Side-chain changes in a minibinder against a DUF3558 protein

The target was a DUF3558 domain-containing protein from Microbacteriaceae: MTTALTVSGCSGNTTDPSDAKESIVDLVEESTTAVGGEWTLYRGPAAEVCEQPGGGKGAHFVYILEREGADGPTPAADISTVEELWKSKGITTERFQSGSADPLTGVNGRGGPVTTVGFDAYPQGYTMTGISKCSDGDVKELRREE

The starting binder had 71 residues: DDEDKEERFQALLARFMGARRAREKYNELLEKYPLEGEAERAMLMFLRVYGDIIPNPDEFVKEMRRIIREQ

The site lay mostly on the target's strands and adjoining loops. The binder's first helix ran past target Tyr42, Arg43, Glu48 and Ile131, its second met target Glu66, Asp102, Tyr122 and Gln124, and its Pro55 rested on target Ser98 and Leu104. All structures and binding effects described here were computed, not measured. Each variant was built on the best design so far, the baseline, and compared with it.

1. R15L replaced an arginine in binder helix 1 that lay against target Ile131, close to the like charge of target Arg110. The change was predicted to hurt binding badly. No reliable pose emerged, so the cause was uncertain, but arginine's reach or polar tip may have mattered more than any repulsion.

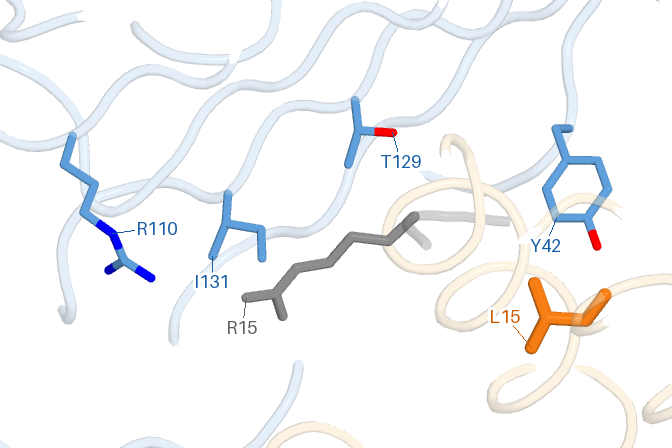
R15L laid onto the earlier pose near target Tyr42, Arg110, Thr129 and Ile131, with the old side chain gray, the new one orange and target residues blue. Dashes in these pictures mark polar contacts in a single prediction; the text follows the consensus of the predictions, so the two can differ.

2. I53L altered a helix 3 residue with no lasting target contact. Compared with the baseline, it produced about equivalent predicted binding and was not kept. The leucine only grazed target Ser98, so exchanging these similar hydrophobic side chains probably meant little to the interface.

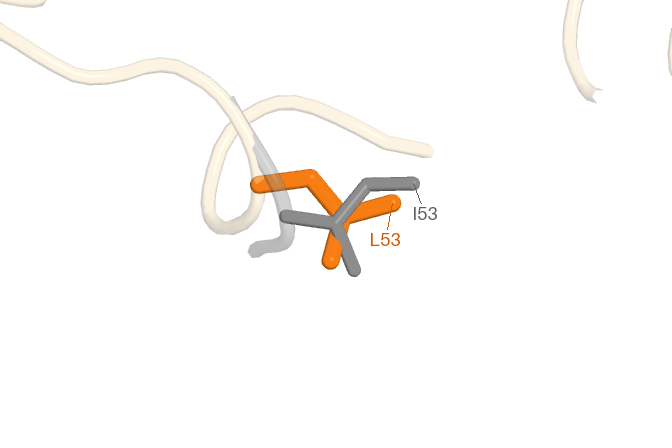
I53L, with no target residue close enough to draw.

3. A11S added a hydroxyl to a helix 1 alanine that brushed target Tyr42, Arg43 and Ile64. Per the model, it boosted affinity greatly, and it became the baseline. The serine hydrogen-bonded to target Arg43, probably supplying a polar partner with little added bulk. Elsewhere, the backbone of binder Phe16 gained a hydrogen bond to target Tyr122, while binder Arg21 lost one to the backbone of target Asp102.

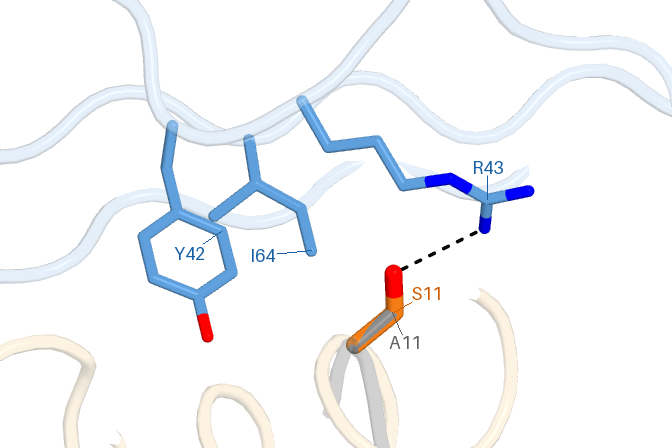
A11S beside target Tyr42, Arg43 and Ile64.

4. R15H put a ring in place of the arginine resting on target Ile131. The change hurt predicted binding and was dropped. Histidine lay against target Thr129 instead, and the binder backbone traded its Phe16 hydrogen bond to target Tyr122 for one from Gly18 to target Asp120. The shorter, largely neutral side chain probably could not reproduce arginine's fit.

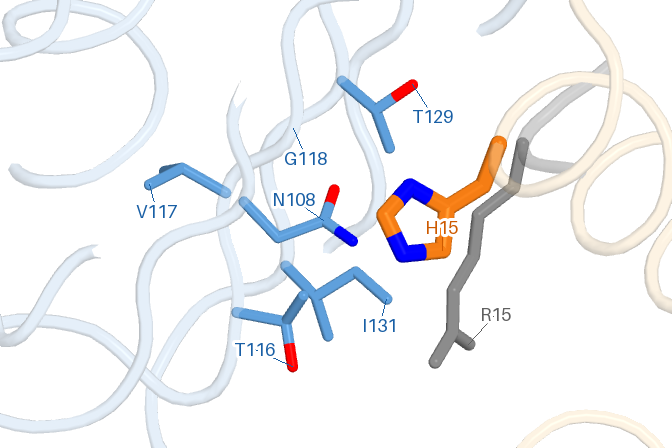
R15H among target Asn108, Thr116, Thr129 and Ile131.

5. R15Y/A19H changed the same arginine along with binder Ala19, which nestled against target Tyr42 and Glu66 and hydrogen-bonded through its backbone to target Thr127. Against the baseline, the pair produced far looser predicted binding. The binder could not be placed with confidence, and either ring might have been responsible.

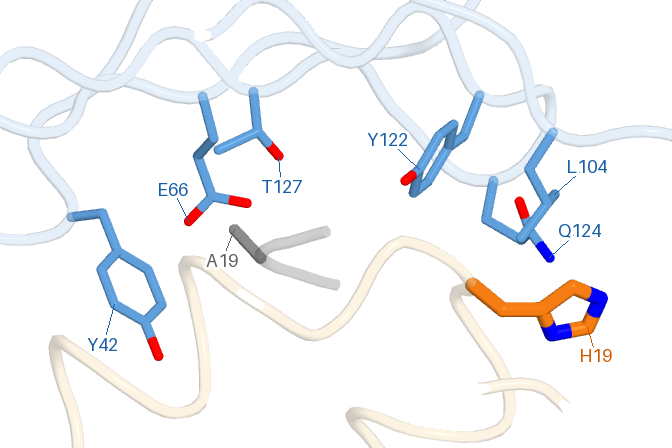
A19H laid onto the earlier pose near target Tyr42, Glu66 and Thr127.

6. Q10M/F16H/A19L changed residues whose backbones hydrogen-bonded to target Tyr42, Tyr122 and Thr127, respectively. Per the model, the set probably lowered affinity. The pose shifted, the first two bonds disappeared, and binder Ala14 came off target Tyr42. Binder Leu19 kept the alanine's contacts and also leaned on target Thr127. A poorer fit around target Tyr42 was a plausible cause, though no single change could be blamed.

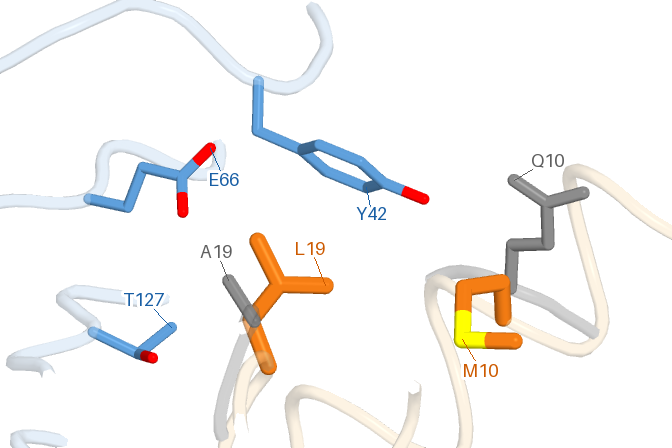
A19L and Q10M with target Tyr42, Glu66 and Thr127.

7. A22G removed a helix 2 methyl group that just reached target Tyr42. The change helped predicted binding and was carried forward. Glycine made no steady contact itself, but binder Arg21 regained its hydrogen bond to target Asp102 and added a salt bridge there. Binder Glu7 settled against target Arg43, while binder Phe16 lost its bond to target Tyr122. Glycine usually costs helix stability, but here it may have let its neighbors seat better.

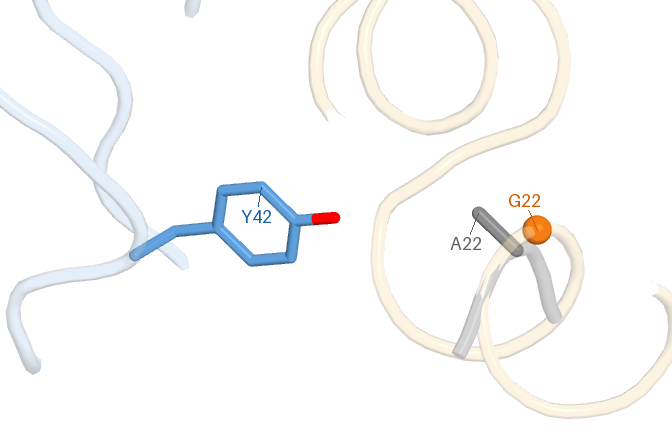
A22G beside target Tyr42.

8. Q10M, now alone, replaced the glutamine whose backbone hydrogen-bonded to target Tyr42. It produced looser computed binding than the baseline. Methionine only skimmed that tyrosine, and the bond was lost, although binder Ala14 gained contact with target Ile64 and binder Gly18 bonded to target Asp120. Since the lost bond came from the main chain, the side chain presumably influenced how the helix sat.

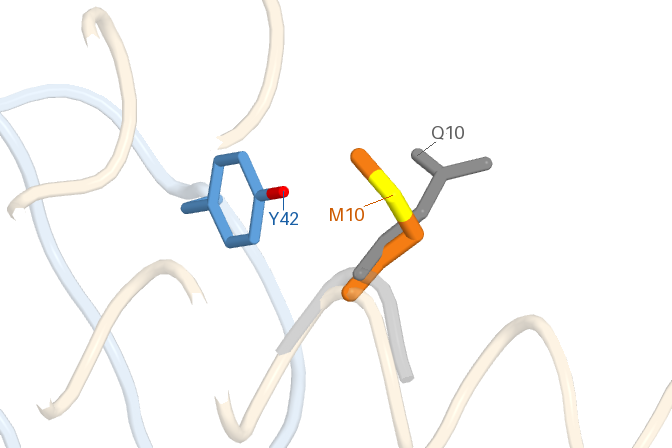
Q10M beside target Tyr42.

9. R15Y replaced the arginine that now lay across target Thr129 and Ile131. Per the model, it lowered affinity sharply, and no dependable pose remained. Tyrosine was thus damaging even without A19H. As with leucine and histidine, the likely problem was the loss of a long, flexible, charged side chain.

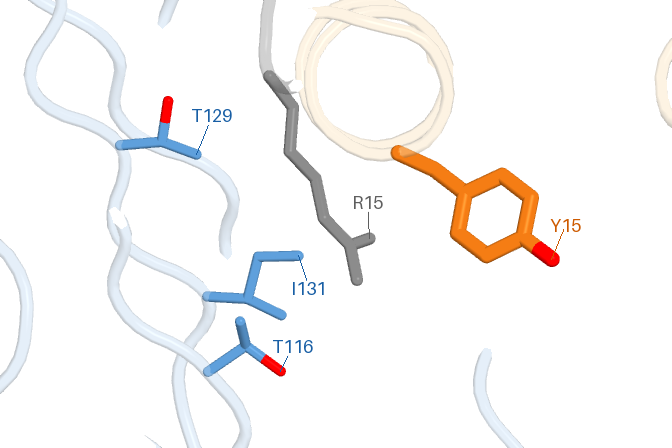
R15Y laid onto the earlier pose near target Thr116, Thr129 and Ile131.

10. R21F changed the helix 2 arginine that rested on target Tyr122 and held target Asp102 by a salt bridge and a hydrogen bond. The change was predicted to hurt binding severely. There was no trustworthy pose to inspect, but phenylalanine can make neither polar interaction with its side chain, a likely reason for the loss.

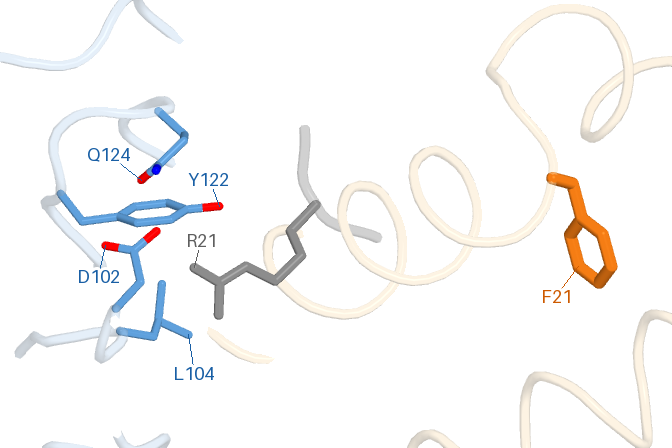
R21F laid onto the earlier pose near target Asp102, Leu104 and Tyr122.

11. R20D reversed the charge of a helix 2 residue that lay along target Gln124 and hydrogen-bonded to its backbone. Relative to the baseline, it produced much looser modelled binding. The binder took a different pose, with the aspartate making no stable contact. It was probably too short, and it lacked arginine's hydrogen-bond donors.

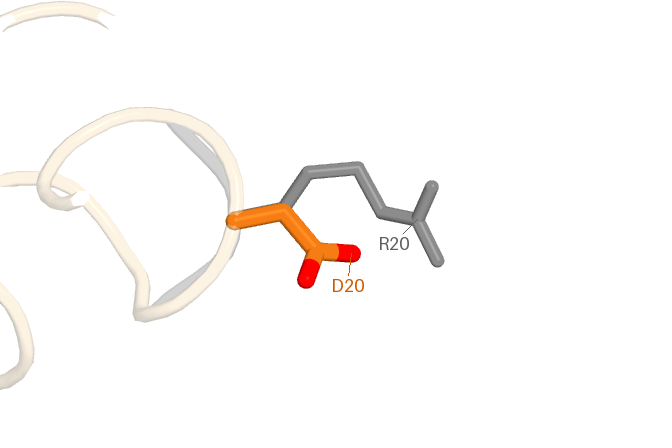
R20D, with the old binder laid onto the new pose and no target residue close enough to draw.

12. R8W replaced a helix 1 arginine that lay against target Glu48 and formed a salt bridge with it. Per the model, it probably lowered affinity. Tryptophan still touched the glutamate and hydrogen-bonded to it, and binder Ala14 and Pro55 gained hydrophobic contacts. Apparently these did not repay the lost charge pair.

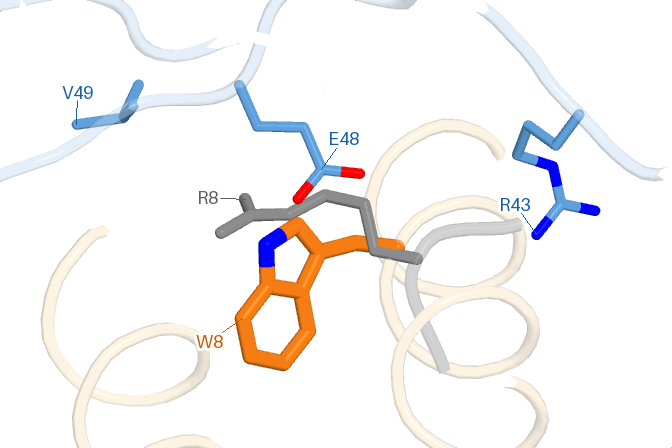
R8W with target Arg43, Glu48 and Val49.

13. D4E/R66K/E70D made three charge-preserving swaps. Binder Asp4 had formed a salt bridge with target Arg143, binder Arg66 had no steady partner on the target, and binder Glu70 grazed target Val49. The combination helped predicted binding and became the baseline. Binder Asp70 sat more closely on that valine, while Glu4 lost the salt bridge and Lys66 stayed out of contact. These contacts did not clearly explain the gain.

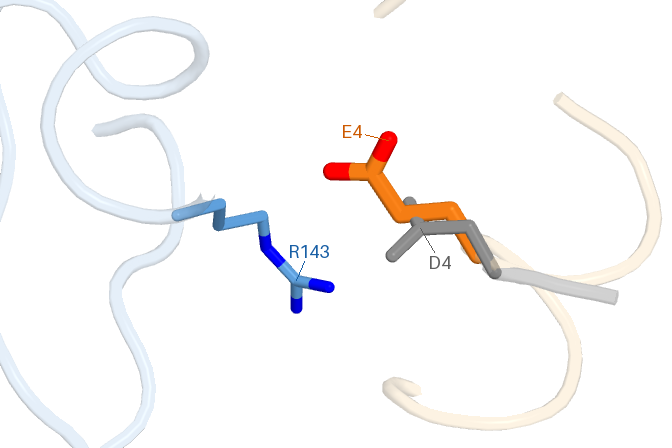
D4E beside target Arg143.

14. R8N/R15Q exchanged two arginines for neutral amides, the first having paired with target Glu48 and the second having covered target Thr129 and Ile131. Compared with the baseline, predicted binding was far looser. No convincing pose was found. Lost charge and reach would fit the earlier results at both positions, though their shares could not be separated.

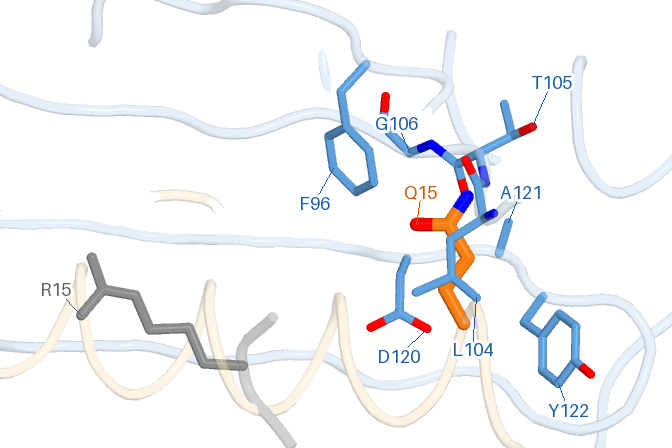
R15Q laid onto the earlier pose, with target Phe96, Leu104, Asp120 and Tyr122.

15. E4D/R21K restored aspartate where binder Glu4 scarcely reached target Arg143, and replaced the arginine that touched target Tyr122 and hydrogen-bonded to the backbone of target Asp102. Per the model, the pair probably boosted affinity, and it was kept. Binder Asp4 recovered its salt bridge. The lysine retained the arginine's contacts, formed a salt bridge with target Asp102 and lay against target Leu104. Binder Arg20 also met target Tyr122, and the backbone of binder Ile53 bonded to target Ser98. Either charge pair, or both, may have contributed.

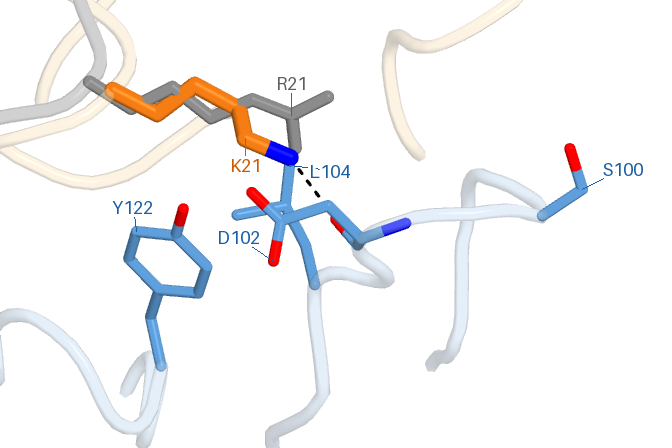
R21K with target Ser100, Asp102, Leu104 and Tyr122.

16. F16H/I54L/Q71N changed three lightly engaged binder residues: Phe16 near target Leu104 and Asp120, Ile54 near target Ser98, and Gln71 near target Lys57. The changes hurt predicted binding greatly. The histidine's backbone bonded to target Tyr122, but the other two residues lost touch, and binder Glu7, Gly18 and Arg20 each gave up a contact. Such scattered losses suggested a disturbance of the binder's own packing, without identifying which change caused it.

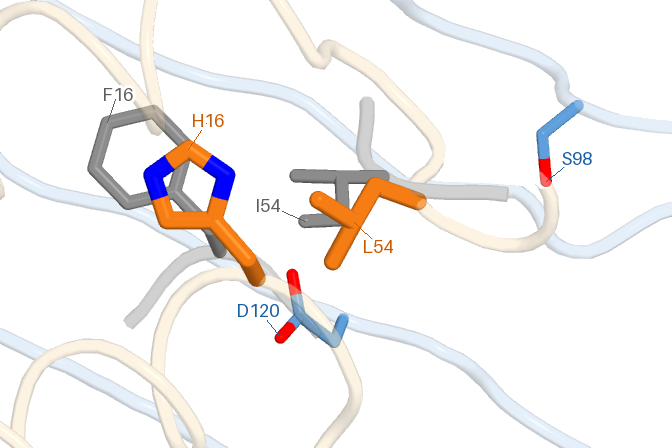
F16H and I54L with target Ser98 and Asp120.

The best design was variant 15, which carried A11S/R21K/A22G/R66K/E70D and was predicted to bind far better than the start: DDEDKEERFQSLLARFMGARKGREKYNELLEKYPLEGEAERAMLMFLRVYGDIIPNPDEFVKEMRKIIRDQ

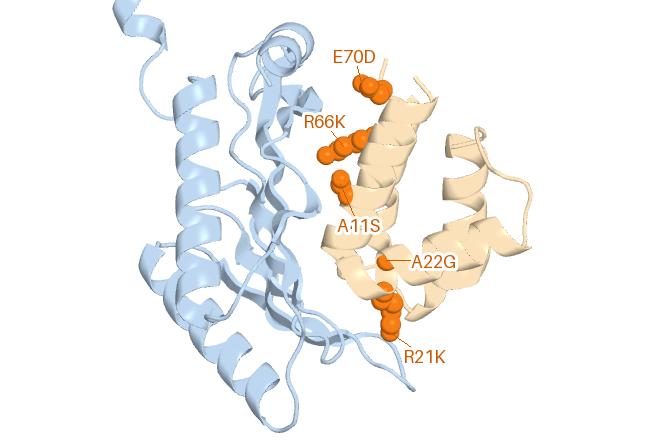
The final complex, with the target pale blue, the binder pale orange and side chains that differ from the start as orange spheres.

On binder helix 1, the predictions favored complementary charges: Asp4 for target Arg143, Glu7 for target Arg43 and Arg8 for target Glu48. A small hydroxyl at binder position 11, also facing target Arg43, gave the clearest gain. Binder Gln10 was preferred to methionine beside target Tyr42, and binder Arg15, lying over target Thr129 and Ile131, outperformed every replacement tried despite the nearby target Arg110.

On binder helix 2, they favored a long hydrogen-bond donor at 20 for the backbone of target Gln124, a flexible positive side chain at 21 for target Asp102, and glycine at 22. Binder Ala19 stayed small, though larger residues were tried only in combination. Binder Ala14, Met17 and Pro55 supplied hydrophobic contacts, and binder Arg23 and Glu59 paired with target Glu66 and Arg110, but none of these was varied. The predictions argued against aromatic replacements at binder positions 8, 15 and 21, against aspartate at 20 and, less certainly, against histidine at 16, which appeared only alongside other changes.